Engineer: How does a small helical protein grip a surface where greasy side chains lie among charged ones? That is the problem for a 73-residue minibinder facing a bacterial DUF7768 domain-containing protein.

The target is: MKIAYIAHPISGDVEGNIKKIIVIVRLINLTEENVVPFVPYLADLYALNDNDPKERARGIKNDITLFINGAIDELRLYGSTISEGMTNEINLARSLNIPIVPMTIETKLELKEMLL

The starting binder is: SPAELARNILNFLEAHPEEINDAVTEVVKDPMLTLMEESGISEKTRSELDAKYAGGGLIQFAREAYLLVDAAQ

Folding the sequences together gives this model.
Amino acid sequence: MKIAYIAHPISGDVEGNIKKIIVIVRLINLTEENVVPFVPYLADLYALNDNDPKERARGIKNDITLFINGAIDELRLYGSTISEGMTNEINLARSLNIPIVPMTIETKLELKEMLL
Amino acid sequence: SPAELARNILNFLEAHPEEINDAVTEVVKDPMLTLMEESGISEKTRSELDAKYAGGGLIQFAREAYLLVDAAQ
């Protein structure tokens, strides 16, 4: 079983982006027998106020801690763009030698440009 | 494998047609188009298939995408 960290844009349409993340988790569970979808930041999206700088900073700290300690086998990039939050996760994955796997044409193209 | 994943996605859609909505459509189309690209299917073919089913028909989109991916192996 591989652990796949699910990176997706959040800002702009938090509710709509969460709906898409839930569909992604459902699809992985039902279509990829050997993949565990890992979304450690999901509970904090509901519990913390992103507009409060202290709560936002705590959510980021929690996510980084779980990313580092989560035994992640790959970082998967979903959505129509690579957001600022996703860029941070990409940089962290590179420093930890975690494979980065774009799952959309848009993220594939953007990732390629970032690595140039 | 790309064909195996495309088939599993198609099977999911055929088993759960009542779950199909805008979020499911977006989440399914993106990976299917990526699997087609990775299989060597041209941008023209991918764009034409995406446009053909822009108004609905996600199951038929997935079936046609799967057949292209499978044939390219």

Analyst: It has to cover nonpolar surface while leaving each charge a partner or access to water. Every structure and binding effect here is computed, not measured. Each step starts from the baseline, the best design so far.

Engineer: Are N to Y at position 8 and V to L at position 24 together predicted to strengthen or weaken binding?

Analyst: Predicted to weaken it greatly. In the baseline, N8 on the binder's first helix hydrogen-bonds to the backbone of target T31, and V24 on the second rests against target V23. The variant has no reliable placement. Larger side chains may crowd these contacts, but neither change can be singled out.

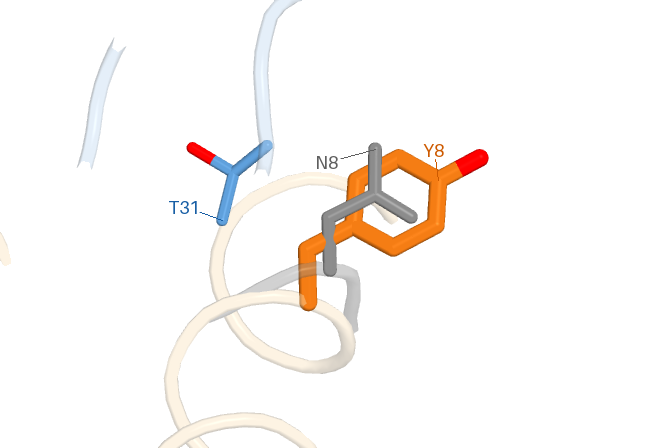
N to Y at position 8 beside target T31, with the old side chain gray, the new one orange and the target blue. Throughout, dashed lines are the polar contacts of just the one model drawn; the description keeps to bonds found in a majority of the models.

Engineer: Is F to I at position 12, with E to P at position 19, favourable?

Analyst: No, strongly unfavourable in the prediction. Binder F12 covers target L27 and L30, while E19, in a binder loop, forms a salt bridge with target R26. The changes remove both ring and charge, and no dependable complex emerges. Either loss could matter.

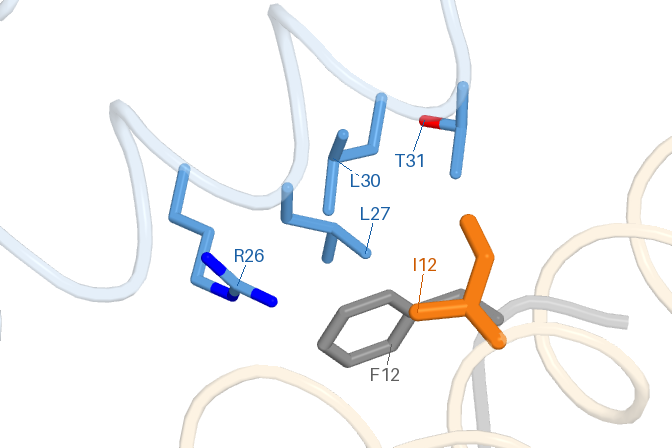
F to I at position 12, with target R26, L27, L30 and T31.

Engineer: Rate E to R at position 19 as positive, negative or null for affinity.

Analyst: Negative, by a large predicted margin. The acid that pairs with target R26 becomes a positive side chain, and the binder's placement turns uncertain. Trading attraction for repulsion is the likely cause.

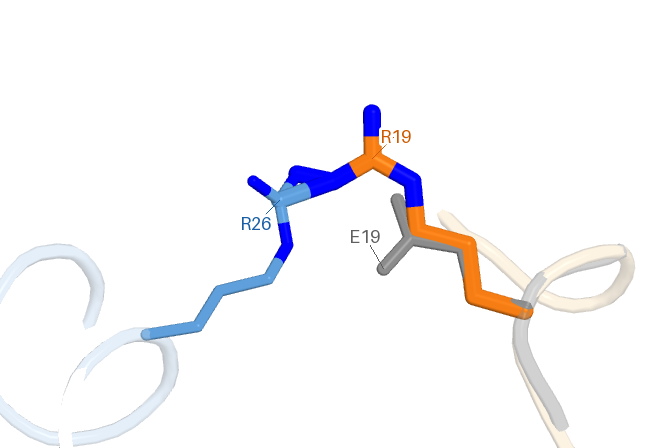
E to R at position 19, with target R26.

Engineer: What verdict would you give A to R at position 23 plus V to F at position 28?

Analyst: Unfavourable; predicted binding drops steeply. On the binder's second helix, A23 only grazes target K20 and V23, and V28 grazes target L27. The variant finds no convincing fit. Bulk, or a positive charge near target K20, might be responsible.

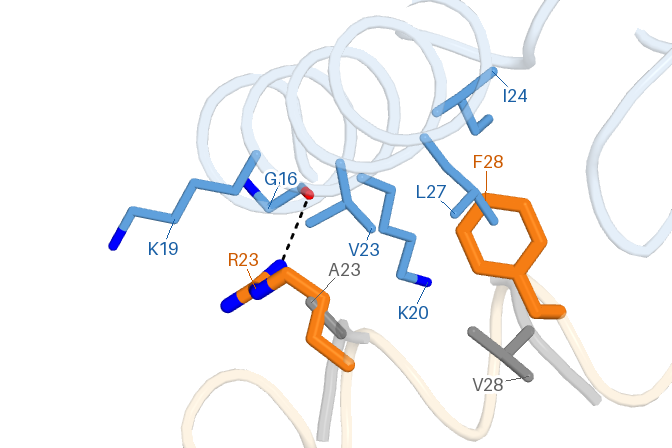
A to R at position 23 and V to F at position 28, with target K19, K20, V23, I24 and L27.

Engineer: Explain what H to W at position 16 and L to Y at position 33 do.

Analyst: They severely impair modelled binding. The binder's loop residue H16 brushes target R26, and its helical L33 brushes target I105. With both enlarged, the arrangement is too uncertain to show which causes trouble.

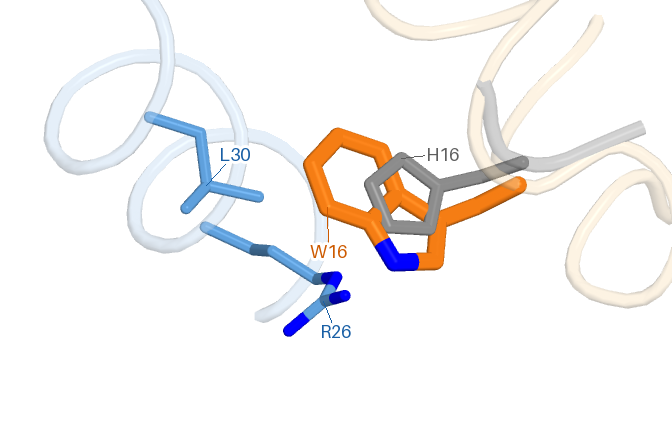
H to W at position 16, with target R26 and L30.

Engineer: Consider E to M at position 19 with D to S at position 30. Does that raise, lower or preserve binding?

Analyst: It lowers predicted binding sharply. Binder D30 lies against target T104, near the like-charged E106, so serine could ease a repulsion. But methionine cannot keep the salt bridge to target R26, and no trustworthy pose results. The serine's own effect stays unknown.

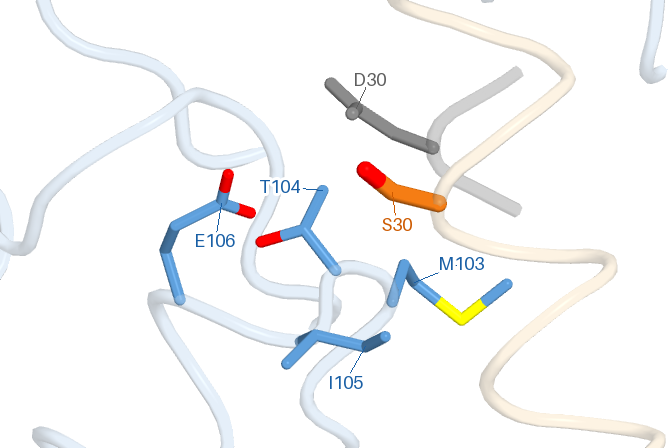
D to S at position 30, with target M103, T104, I105 and E106.

Engineer: Is L to K at position 5 predicted to strengthen or weaken binding?

Analyst: Predicted to weaken it greatly. L5, on the binder's first helix, leans on target E32. Lysine might be expected to pair with that acid, yet it holds no lasting contact, and binder T34 also stops packing against target M103. Leucine's shape seems more useful here than an opposite charge.

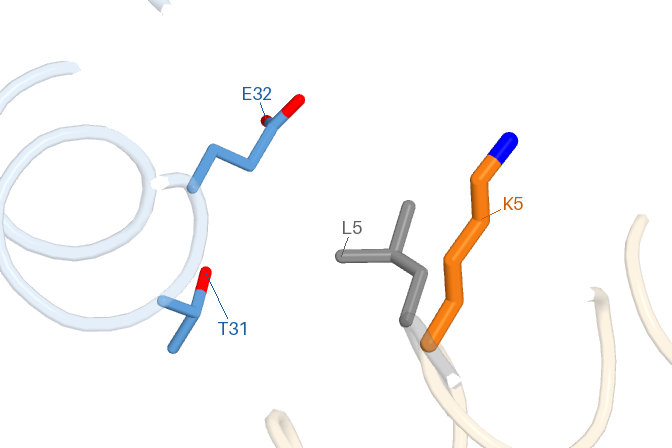
L to K at position 5, with target T31 and E32.

Engineer: Is F to M at position 12 a favourable change?

Analyst: No, it is predicted to be very unfavourable. Methionine still meets target L27 and L30 and adds T31, while binder I9 gains contact with L27. These contacts do not explain the drop; perhaps a rigid ring covers the leucines better than a flexible chain.

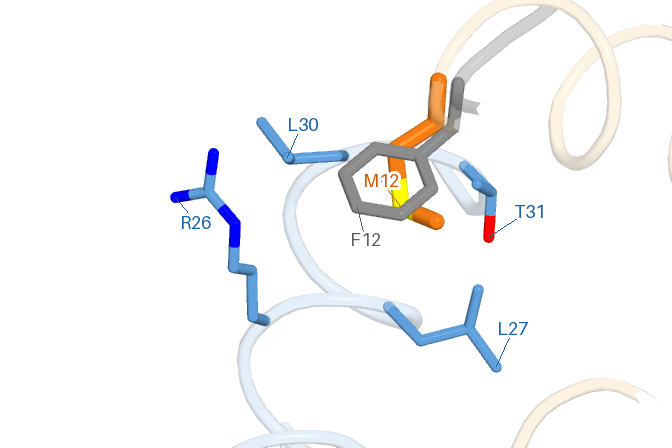
F to M at position 12, with target R26, L27, L30 and T31.

Engineer: Rate F to M at position 12 combined with T to F at position 34.

Analyst: Plainly negative for predicted affinity. M12 behaves as before. Binder T34, on the second helix, hydrogen-bonds to the backbone of target M103 and I105; phenylalanine exchanges those bonds for packing across M103, T104, I105 and K108. The loss is smaller than with M12 alone, suggesting that F34 partly compensates.

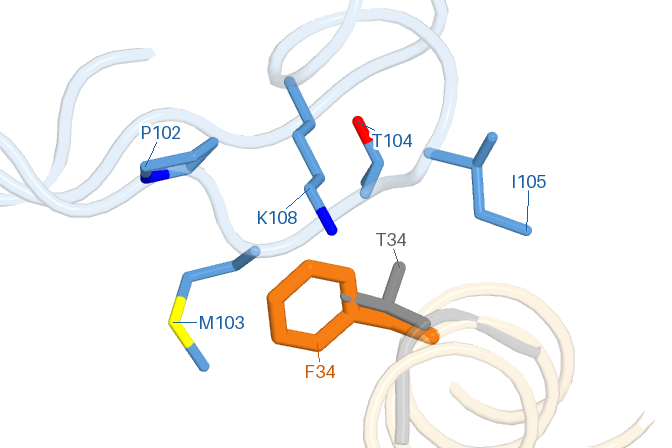
T to F at position 34, with target M103, T104, I105 and K108.

Engineer: What is the verdict on H to M at position 16?

Analyst: Unfavourable; computed binding falls a long way. Histidine only skims target R26, yet with methionine the binder cannot be placed reliably. So light a contact leaves this unexplained. The starting design remains the baseline.

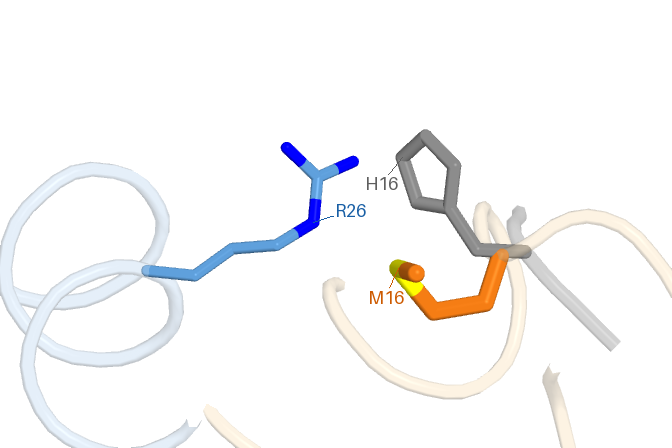
H to M at position 16, laid onto the earlier design's pose, with target R26.

Engineer: Explain what A to E at position 15 and K to E at position 44 do.

Analyst: They clearly enhance predicted binding, and both enter the baseline. These positions, on the binder's first and third helices, make no persistent target contact before or after. A more negative binder may suit the site's lysines and arginine at a distance, but that is inference, and neither change is isolated.

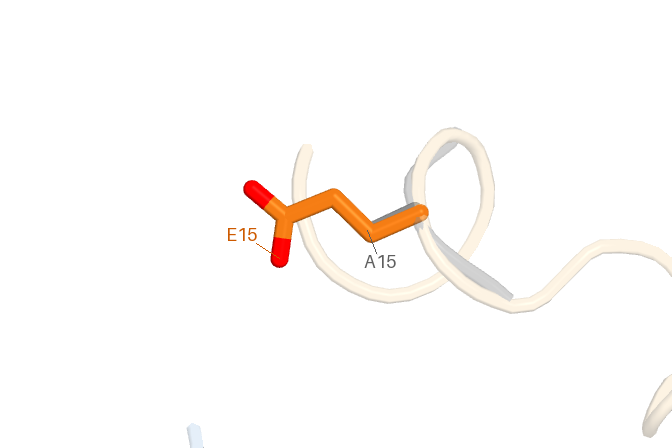
A to E at position 15, with no target residue close enough to draw.

Engineer: Consider P to I at position 31. Does it raise, lower or preserve binding?

Analyst: It raises predicted binding greatly and joins the baseline. Proline scarcely reaches target M103, whereas isoleucine settles against target Y78. A branched nonpolar side chain suits an aromatic neighbour, and removing proline may also steady the second helix by restoring a backbone hydrogen-bond donor. The gain comes although binder E38 loses its salt bridge to target K108.

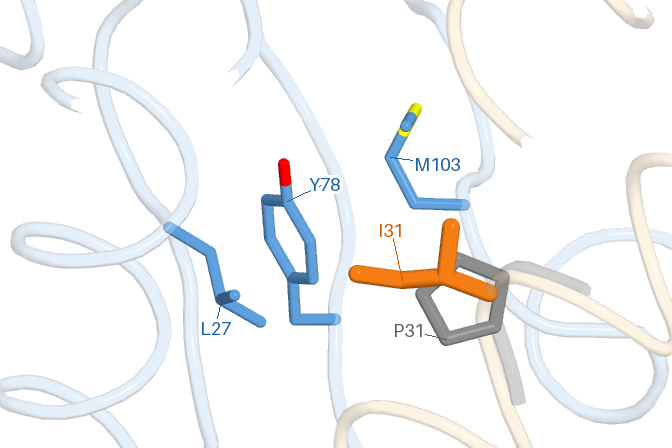
P to I at position 31, with target L27, Y78 and M103.

Engineer: Do E to D at position 18 and T to H at position 34 strengthen or weaken binding?

Analyst: Neither; predicted binding stays about the same, so the baseline stands. Binder loop position 18 has no stable target contact either way. T34 now bonds to the backbone of target M103, T104 and I105; histidine bonds to that of P102 instead and lies against M103 and T104. Binder F12, E38 and R46 gain contacts with target R26, K108 and I105 respectively, possibly balancing the exchange.

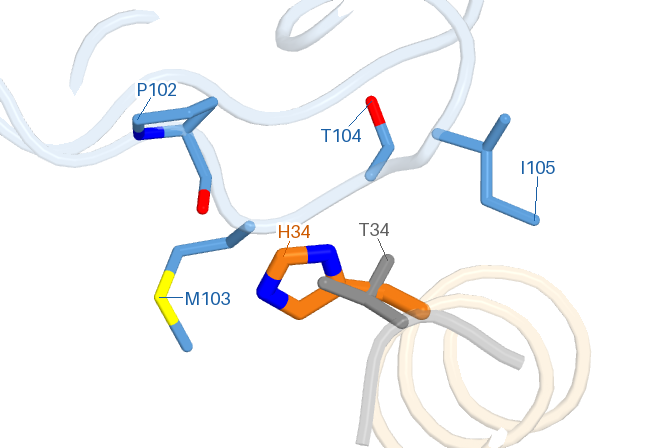
T to H at position 34, with target P102, M103, T104 and I105.

Engineer: Is L to I at position 5, with E to S at position 19, a favourable step?

Analyst: No, it is predicted to be highly unfavourable. Neither new side chain stays on the target, so the packing against E32 and the salt bridge to R26 both go. Binder I9 also loses its contact with target T31. The damage cannot be divided between the changes.

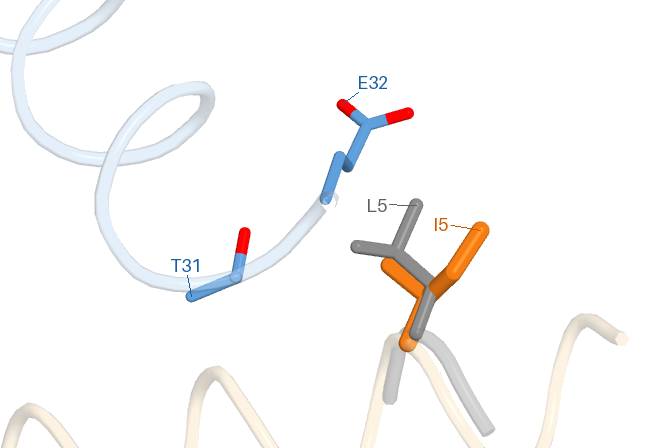
L to I at position 5, with target T31 and E32.

Engineer: Rate H to E at position 16 plus V to M at position 27.

Analyst: Negative, with a clear predicted loss. Binder E16 makes no steady contact, despite histidine's nearness to target R26. M27, on the second helix, keeps valine's contacts with target K20, V23 and I24, and binder E19 adds packing against R26. The contacts offer no obvious cause.

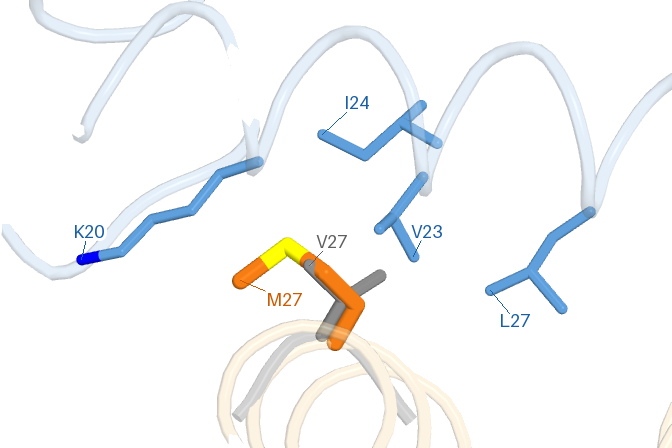
V to M at position 27, with target K20, V23, I24 and L27.

Engineer: What verdict would you give T to N at position 34?

Analyst: Neutral; predicted binding is flat, and threonine stays. Asparagine keeps only the M103 bond to the target's backbone, but touches T104 and hydrogen-bonds to K108. Binder F12, E38 and R46 gain the same contacts as in the H34 variant, while E37 stops packing against target K108. Different polar arrangements seem to serve about equally.

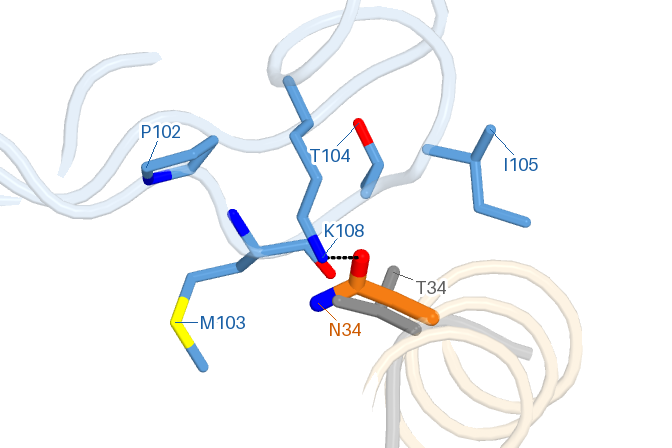
T to N at position 34, with target M103, T104, I105 and K108.

Engineer: Explain what E to D at position 19 does.

Analyst: It leaves predicted binding essentially unchanged and is not carried forward. The shorter acid still forms the salt bridge with target R26, suggesting that charge matters more here than length.

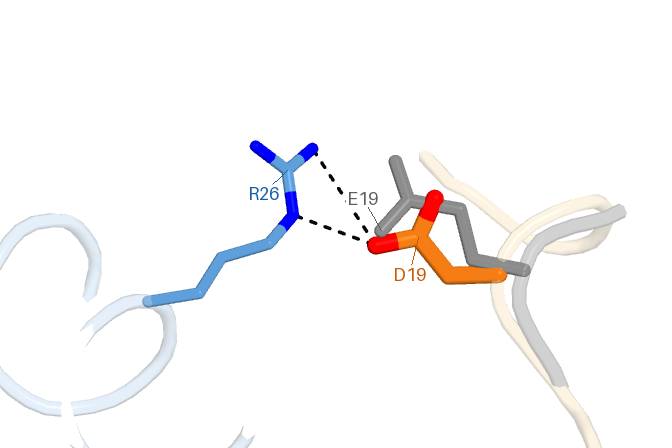
E to D at position 19, with target R26.

Engineer: Which design comes out best overall?

Analyst: The one carrying A to E at position 15, P to I at position 31 and K to E at position 44. It is predicted to bind far better than the start, with a confidently modelled interface.

Its sequence is: SPAELARNILNFLEEHPEEINDAVTEVVKDIMLTLMEESGISEETRSELDAKYAGGGLIQFAREAYLLVDAAQ

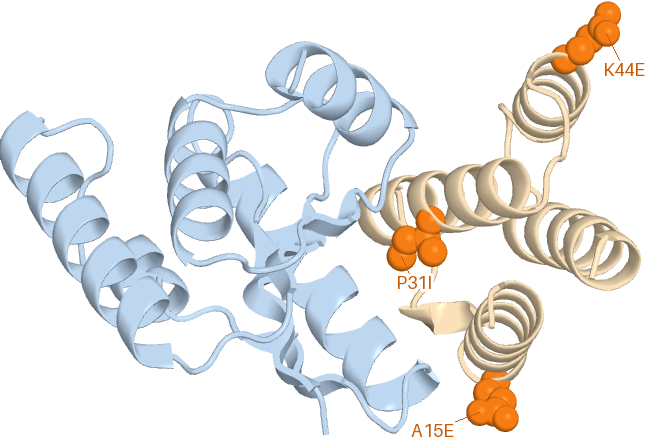
The whole final complex, with the target pale blue, the binder pale orange and the side chains that differ from the start as orange spheres.

Engineer: What does this target want from a binder?

Analyst: The predictions favour an acid at binder position 19 for target R26, phenylalanine at 12 over target L27 and L30, leucine at 5 against target E32, and isoleucine at 31 against target Y78. Position 34 accepts threonine, histidine or asparagine, each bonding to the backbone of the target's loop. Binder N8, V24 and V27 also carry the modelled interface, as do salt bridges from E26 and E37 to target K20 and K108, though no step isolates them. Extra negative charge outside the contact area may help.

They argue against removing the acid at 19, or placing lysine at 5, methionine at 12 or proline at 31. Histidine is best kept at 16, and bulkier pairs at 8 and 24 or at 23 and 28 fare badly. A light contact is no promise of room for a larger side chain.